# Designing a minibinder for a Paracoccus DUF1217 protein

A tyrosine on one of the target's helices marks this site, with a small alanine and a glycine on the neighbouring turns and charged residues around the edges. The target is a DUF1217 domain-containing protein from Paracoccus, and the binder is a 77-residue helical miniprotein. All structures and binding effects here are computed rather than measured, and they may be mistaken.

Target sequence: MQQSPLDAPKVQTILSLYEERSFEKNIGERYPEIELALNAQRELPQIAAMDVSENAKWYQILGSKSLRQIFEKAYGLGSSFSTLPIDRQLSEIKLKAEINSGSDTVGQFMQPEPLESLLQRYLLRNQISTTSTNLRFSTALTLLKS

Starting binder: MSLDELFDRLYPISKDPNEQEVLSKIIYIILQEYELAKDPESRERALDEAKKAIYRKVKDEEVARKAINLVREYLSQ

Predicted starting complex, target first:
Amino acid sequence: MQQSPLDAPKVQTILSLYEERSFEKNIGERYPEIELALNAQRELPQIAAMDVSENAKWYQILGSKSLRQIFEKAYGLGSSFSTLPIDRQLSEIKLKAEINSGSDTVGQFMQPEPLESLLQRYLLRNQISTTSTNLRFSTALTLLKS
Amino acid sequence: MSLDELFDRLYPISKDPNEQEVLSKIIYIILQEYELAKDPESRERALDEAKKAIYRKVKDEEVARKAINLVREYLSQ
């Protein structure tokens, strides 16, 4: 049986979903670095929890352009990092992980604190513009903590 | 198929952690070379080299065949 088209609770619900979806779309279109960080917030714990070697997890991260960009920025690996021999790339990212995050493992990113610290470092080092930077950073922190 | 799906399907092909690591390394090398390749011929050569590397490094022929087929599926999308 159809409900009345004038049912206010259903109309209000539809408008609320539209507004929520519009906000998320707008963030991703204007602030791609925030979208990358939100994706990493979901993906890194999944990779970290896999029952494979830590080196395999690092190779999976490096094979993902988006996840590699997170670590390149957060760890200051430089624009020539991906041109290093593969074994050097692995040893360099593991060294930076130990120095910057406390462990040379991907497994540490199952924990909220190392993950949040990594993503905060990424966002800060992405060098967002002055006035927009403060808004973007605050928005990113709110989204990561929710 | 996403990259996450690629690795989710790759790891179960072998339960040997050393084989999983070798396959992951080879996959990353292939993806990097595909990213740098400037033409389809260079991409085809990267796939051929990947096939050779997998058969050289993976003892179980069934595992190697499954890994090669999975990579081919990912790159052809």

The binder's first helix lays Leu3, Phe7 and Tyr11 against the target, while its second, from Glu21 to Glu35, runs past the target's Ala56, Tyr59, Gly63 and Ile86. Each step mutates the incumbent, the best binder so far, and is compared with it.

## The middle of helix 2

In step 1, predicted binding after S24Y/K25R/L31S deteriorates sharply. No reliable pose emerges, so only the old contacts offer clues. The binder's Ser24 sits against the target's Ala56 and Tyr59, where a tyrosine may not fit, and its Leu31 covers the target's Gly63, which serine would do poorly. Arginine keeps the charge with which the binder's Lys25 pairs with the target's Asp87, but changes its shape.

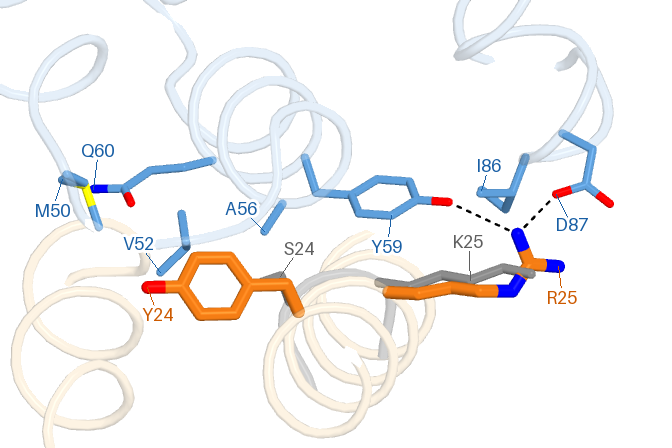
K25R and S24Y near the target's Ala56, Tyr59 and Asp87, with old side chains gray, new ones orange and target residues blue. Each close-up shows one of several predicted models, with close polar atoms joined by dashes; the text counts only contacts that most of the models share.

Engineered into the incumbent in step 2, S14A/S24A/K38R tightens predicted binding, and all three mutations carry forward. The binder's loop positions 14 and 38 make no steady target contact before or after. Its Ala24 rests on the target's Ala56 and Tyr59, just as serine did. Alanine favors helices and buries no hydroxyl, which may help, but the contacts alone do not explain the gain.

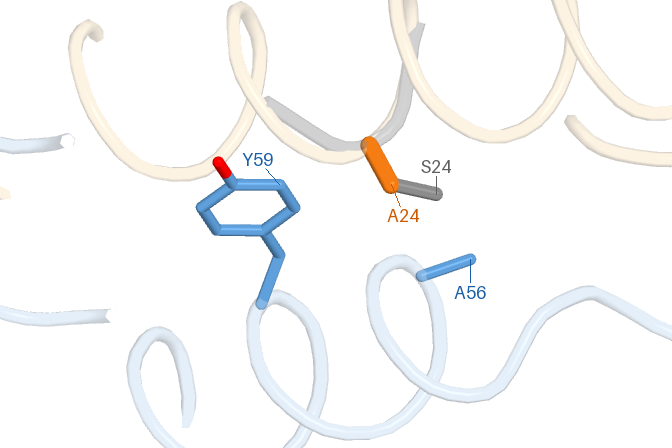
S24A beside the target's Ala56 and Tyr59.

## The far end of helix 2

Step 3 gives mutant Q32R; modelled binding is enhanced, and this becomes the incumbent. The binder's Gln32 hydrogen-bonds to the backbone of the target's Ser82. Arginine keeps that bond, adds one to the target's Leu84 backbone and lies against its Ile86. A long side chain tipped with hydrogen-bond donors seems well suited to this stretch of backbone.

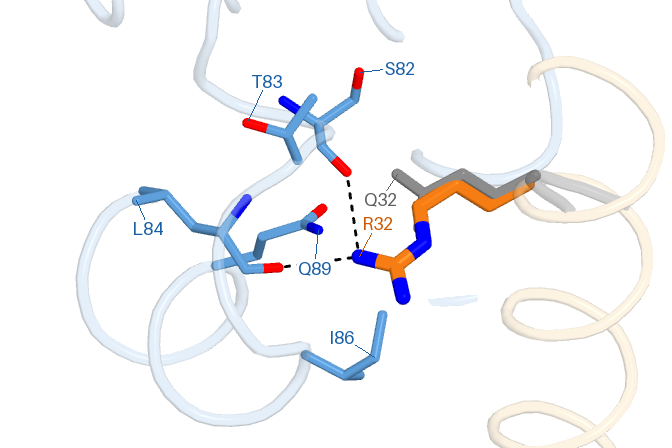
Q32R with the target's Ser82, Leu84 and Ile86.

## Contacts across both helices

In step 4, computed binding after D4E/E21D/K25P/E35K falls steeply, and the variant cannot be placed with confidence. Proline is likely to distort helix 2 and cannot pair with the target's Asp87. Lysine at binder position 35 replaces a salt bridge to the target's Arg68 with a like charge. Aspartate shortens the binder's Glu21, which hydrogen-bonds to the target's Ser53 and Asn55.

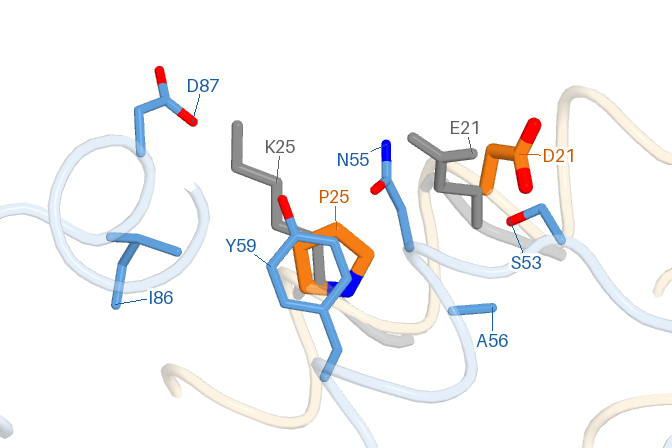
E21D and K25P, overlaid on the earlier pose, near the target's Ser53, Asn55 and Asp87.

Introduced in step 5, L3V/D4E/Y11E is predicted to loosen binding greatly. No dependable pose remains. The binder's Tyr11 covers the target's Met50, Val52 and Ala56 and hydrogen-bonds to its Gln60 and Ala56 backbone, so glutamate would put a charge on a largely nonpolar patch. Valine also shortens the binder's Leu3, which meets the target's Gly63 and Ser64.

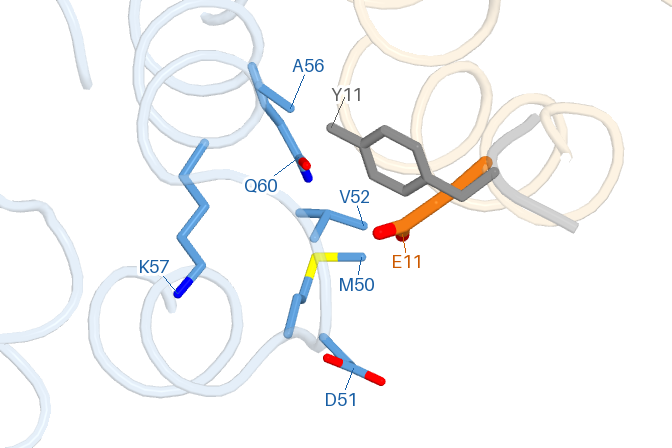
Y11E, overlaid on the earlier pose, near the target's Met50, Val52, Ala56 and Gln60.

Step 6 gives mutant D4N/Q20Y/K25E/L31S; expected binding is much diminished. The arrangement of the complex is again uncertain. Glutamate at binder position 25 would face the target's Asp87 with the same charge, and serine at 31 would leave the target's Gly63 less covered. Either could outweigh any benefit from neutralizing the binder's Asp4, which lies near the target's Glu43.

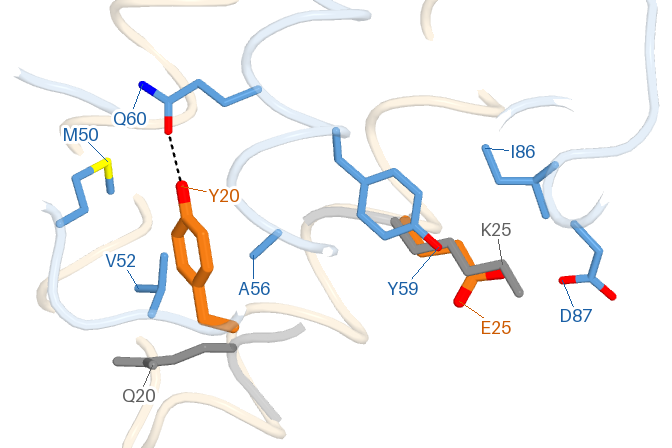
Q20Y and K25E near the target's Val52, Tyr59 and Asp87.

## Tyr28 and Arg32 of the binder

In step 7, predicted binding after D4A/A24S/Y28F deteriorates markedly. The binder's Tyr28 nestles among the target's Tyr59, Leu62, Gly63, Ile86 and Gln89, hydrogen-bonding to the last. Phenylalanine keeps much of the packing but loses Gly63 and Gln89. The binder's Ala4 only grazes the target, and its Ser24 retains alanine's contacts. The missing tyrosine hydroxyl is a plausible cause, though it is not tested alone.

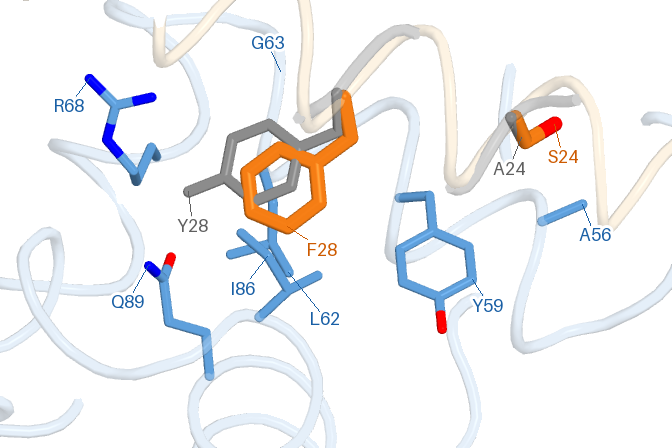
Y28F and A24S among the target's Ala56, Tyr59, Leu62, Ile86 and Gln89.

Placed in the incumbent in step 8, R32W loosens modelled binding considerably. Tryptophan touches the target's Ser82 and still bonds to its backbone, but gives up the Leu84 bond and the Ile86 contact. A new hydrogen bond from the binder's Asp4 to the target's Gln60 does not compensate. The rigid ring apparently cannot match arginine's reach and spread of donors.

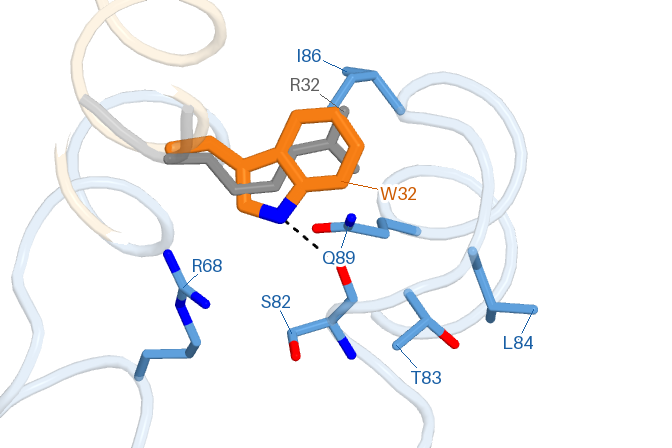
R32W near the target's Ser82, Leu84 and Ile86.

## Around the target's Gln60 and Asn55

Step 9 gives mutant F7L; computed binding is greatly diminished. The binder's Phe7 lies against the target's Gln60, and replacing it with leucine is enough to leave no trustworthy pose. Nonpolar character alone is evidently insufficient. The broad, flat ring may be needed to cover the glutamine or to brace the binder's own helices.

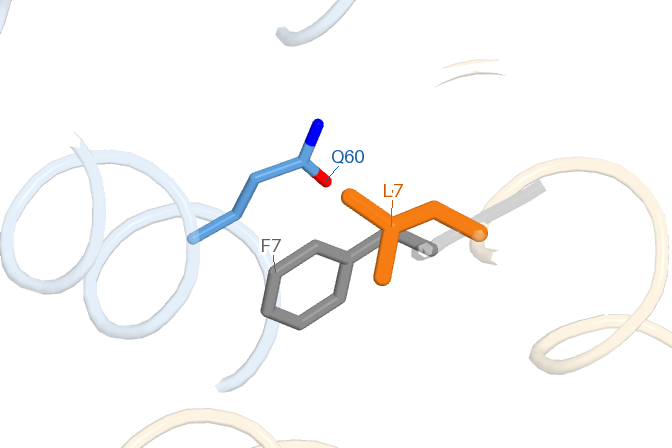
F7L beside the target's Gln60.

In step 10, expected binding after Q20F/E21L/K25R/L31Q drops sharply. The complex has no well-defined geometry. Leucine cannot make the hydrogen bonds that the binder's Glu21 forms with the target's Ser53 and Asn55, and glutamine at 31 brings a polar group to the target's Gly63. K25R appears again, but in company, so its own effect is unknown.

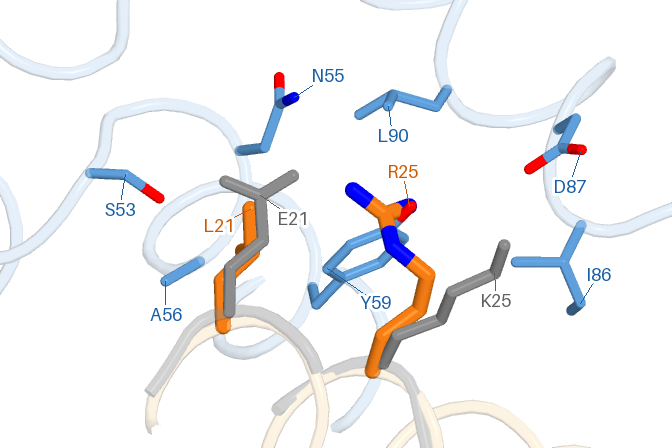
K25R and E21L, overlaid on the earlier pose, near the target's Ser53, Asn55 and Asp87.

Built into the incumbent in step 11, L3Y/F7T/D8E/Y28V is predicted to weaken binding substantially. The binder's Tyr3 and Thr7 both hydrogen-bond to the target's Gln60, the former through the backbone, while its Glu8 makes no steady contact. Its Val28 retains nonpolar neighbours but loses the target's Gln89, and its Leu31 no longer touches the target's Gly63. The new polar contacts seem a poor exchange for the aromatic rings at 7 and 28.

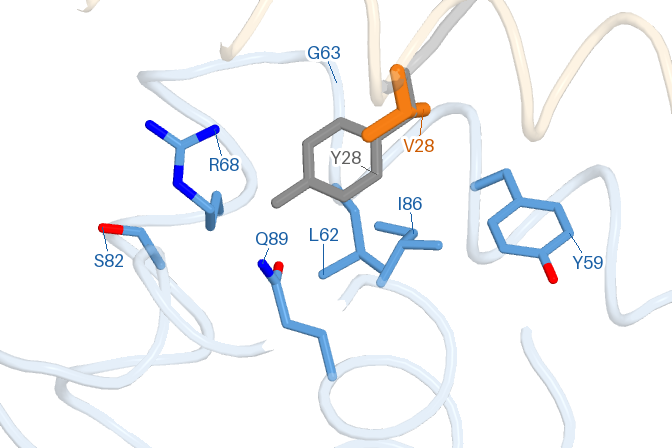
Y28V among the target's Tyr59, Leu62, Gly63, Ile86 and Gln89.

Step 12 gives mutant L3N/F7L/E21D/I29M; modelled binding is severely diminished. No convincing pose is found. F7L has this effect by itself, so little can be learned about the accompanying changes, which alter the binder's contacts with the target's Gly63 and Ser64, Ser53 and Asn55, and Ile86.

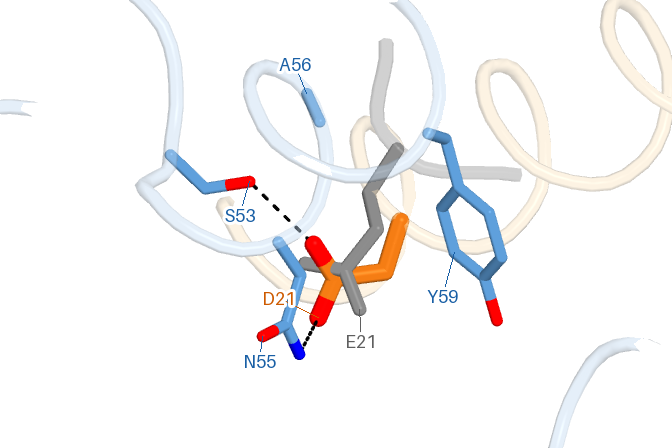
E21D near the target's Ser53 and Asn55.

In step 13, predicted binding after L3A/E21L/K25Q/L31D deteriorates heavily. The binder's placement is unresolved. It loses the polar tip of Glu21 and the charge of Lys25, while both leucines over the target's Gly63 become small or acidic. Glycine has no side chain, so it probably leaves a shallow hollow that a bulkier nonpolar partner fills better.

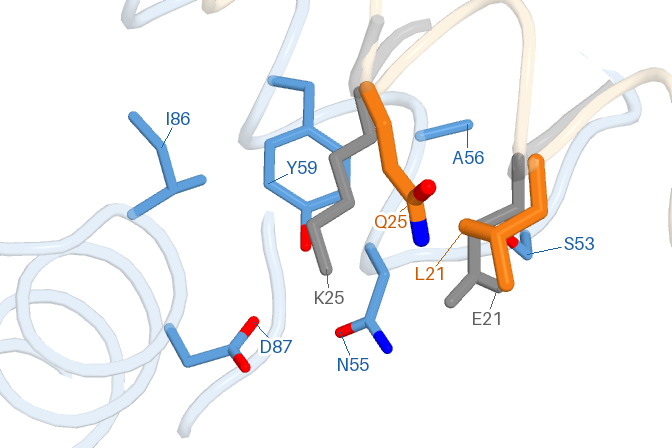
E21L and K25Q, overlaid on the earlier pose, near the target's Asn55, Tyr59 and Asp87.

## The edges of the interface

Engineered into the incumbent in step 14, D4L/I13V/Q20E/A50G tightens predicted binding, and all four mutations carry forward. The binder's Asp4 sat near the like-charged Glu43 of the target, whereas Leu4 settles against the target's Gln46 and Met50. Its Glu20 now rests on the target's Val52, which glutamine only brushed. Binder positions 13 and 50 make no steady target contact.

Packing also shifts: the target's Tyr59 gains the binder's Glu21 and loses its Ala24 and Tyr28, and the binder's Tyr11 leaves the target's Ala56. Trading repulsion for nonpolar contact at position 4 is an attractive explanation, but no variant isolates it.

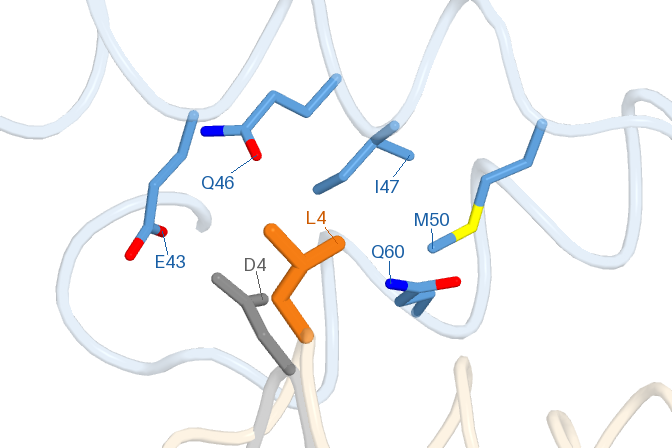
D4L with the target's Glu43, Gln46 and Met50.

Step 15 gives mutant E35Y; computed binding is strongly diminished. In the incumbent, the binder's Glu35 forms salt bridges with the target's Lys65 and Arg68. Tyrosine finds no steady contact, and a new hydrogen bond from the binder's Tyr28 to Arg68 does not make up the loss. This basic edge appears to need an acidic partner.

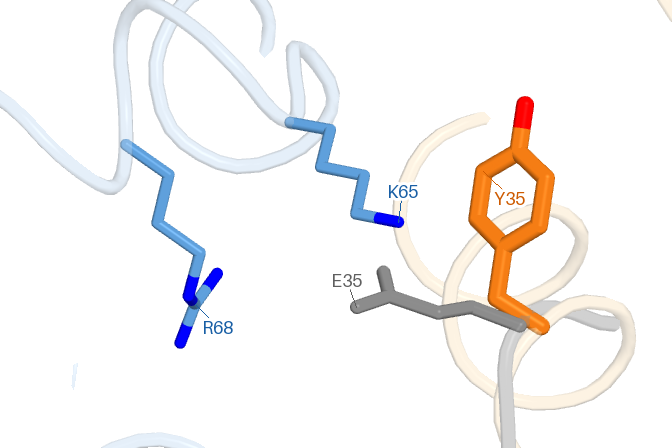
E35Y near the target's Lys65 and Arg68.

In step 16, expected binding after L4I/A24S/E44R worsens greatly, with no reliable pose. Isoleucine branches closer to the backbone than the binder's Leu4 and may fit the target's Gln46 and Met50 less well. Serine restores a hydroxyl beside the target's Ala56, and binder position 44 had no steady target contact. The old contacts do not readily explain so large a loss.

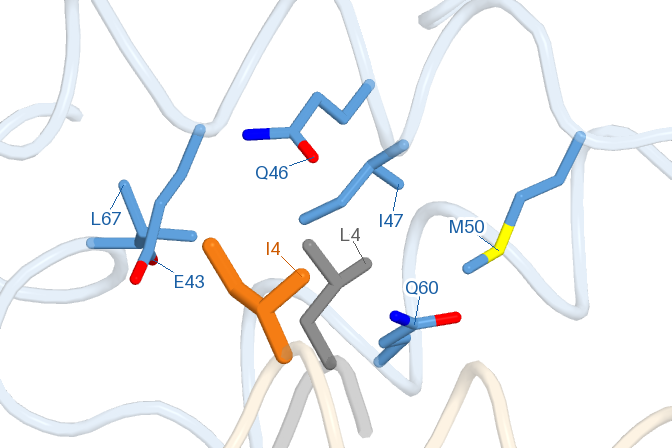
L4I, overlaid on the earlier pose, near the target's Gln46 and Met50.

Added to the incumbent in step 17, L4Y/K25A/L31V loosens modelled binding drastically. The pose is again in doubt. Alanine at binder position 25 forfeits the salt bridge to the target's Asp87 and has little to lay against its Tyr59 and Ile86. Tyrosine may crowd position 4, and valine may fall short of the target's Gly63.

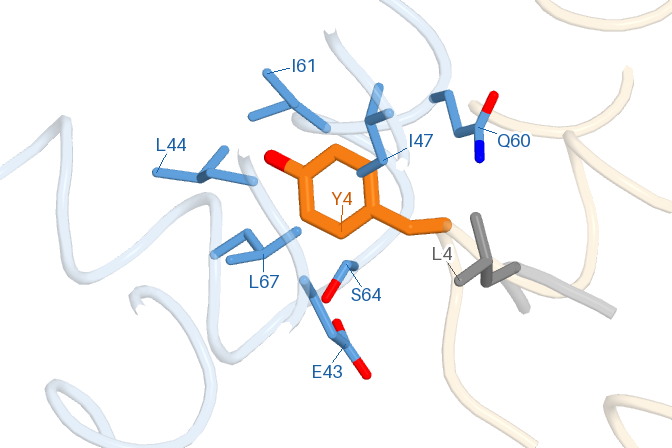
L4Y, overlaid on the earlier pose, near the target's Glu43, Ile47 and Gln60.

## The length of helix 2

Step 18 gives mutant E21Y/A24W/Y28V/R32N; predicted binding is far weaker, and no credible pose results. Tryptophan probably has no room where the binder's Ala24 meets the target's Ala56. The other mutations replace side chains that hydrogen-bond to the target's Ser53, Asn55, Gln89 and Ser82 to Leu84 backbone, so the cause could lie anywhere along the helix.

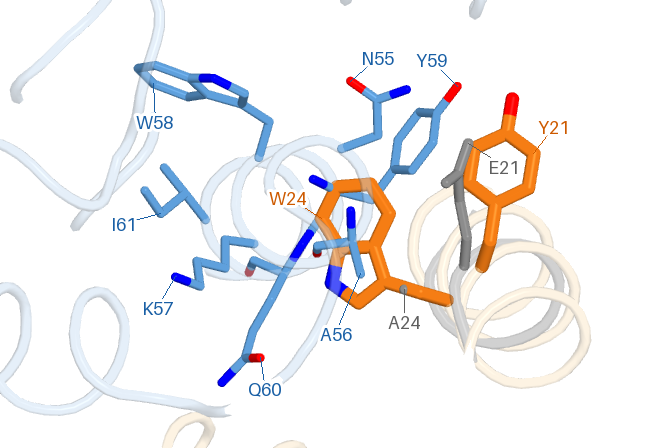
E21Y and A24W, overlaid on the earlier pose, near the target's Asn55, Ala56 and Tyr59.

## The whole interface

The best design is the incumbent from step 14, carrying D4L/I13V/S14A/Q20E/S24A/Q32R/K38R/A50G. It is predicted to bind far better than the starting binder, with a confidently modelled interface.

Final binder: MSLLELFDRLYPVAKDPNEEEVLAKIIYIILREYELARDPESRERALDEGKKAIYRKVKDEEVARKAINLVREYLSQ

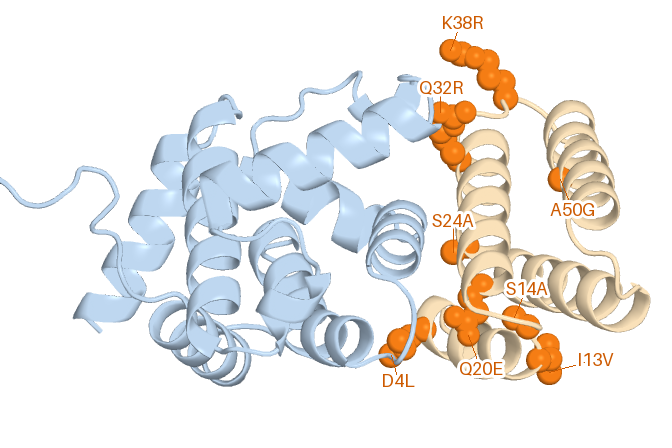
The final complex, with the target pale blue, the binder pale orange and side chains that differ from the start as orange spheres.

Single mutations give the clearest guidance. The predictions favor phenylalanine at binder position 7 against the target's Gln60, arginine at 32 for the target's Ser82 and Leu84 backbone, and glutamate at 35 facing the target's Lys65 and Arg68.

The remaining preferences rest on contacts and combined mutations. On helix 1, the predictions favor Leu4 by the target's Gln46 and Met50, and Tyr11 over its Met50 and Val52 with a bond to Gln60. On helix 2, they favor Glu21 for the target's Ser53 and Asn55, a small Ala24 against its Ala56, Lys25 for its Asp87, and Tyr28 reaching its Gln89. The binder's Leu3 and Leu31 cover the target's Gly63, and its Ile29 meets the target's Ile86.

The computed results argue against bulk at binder position 24, proline within helix 2, like charges across the interface, loss of the aromatic rings at 7, 11 and 28, and small or polar residues over the target's glycine.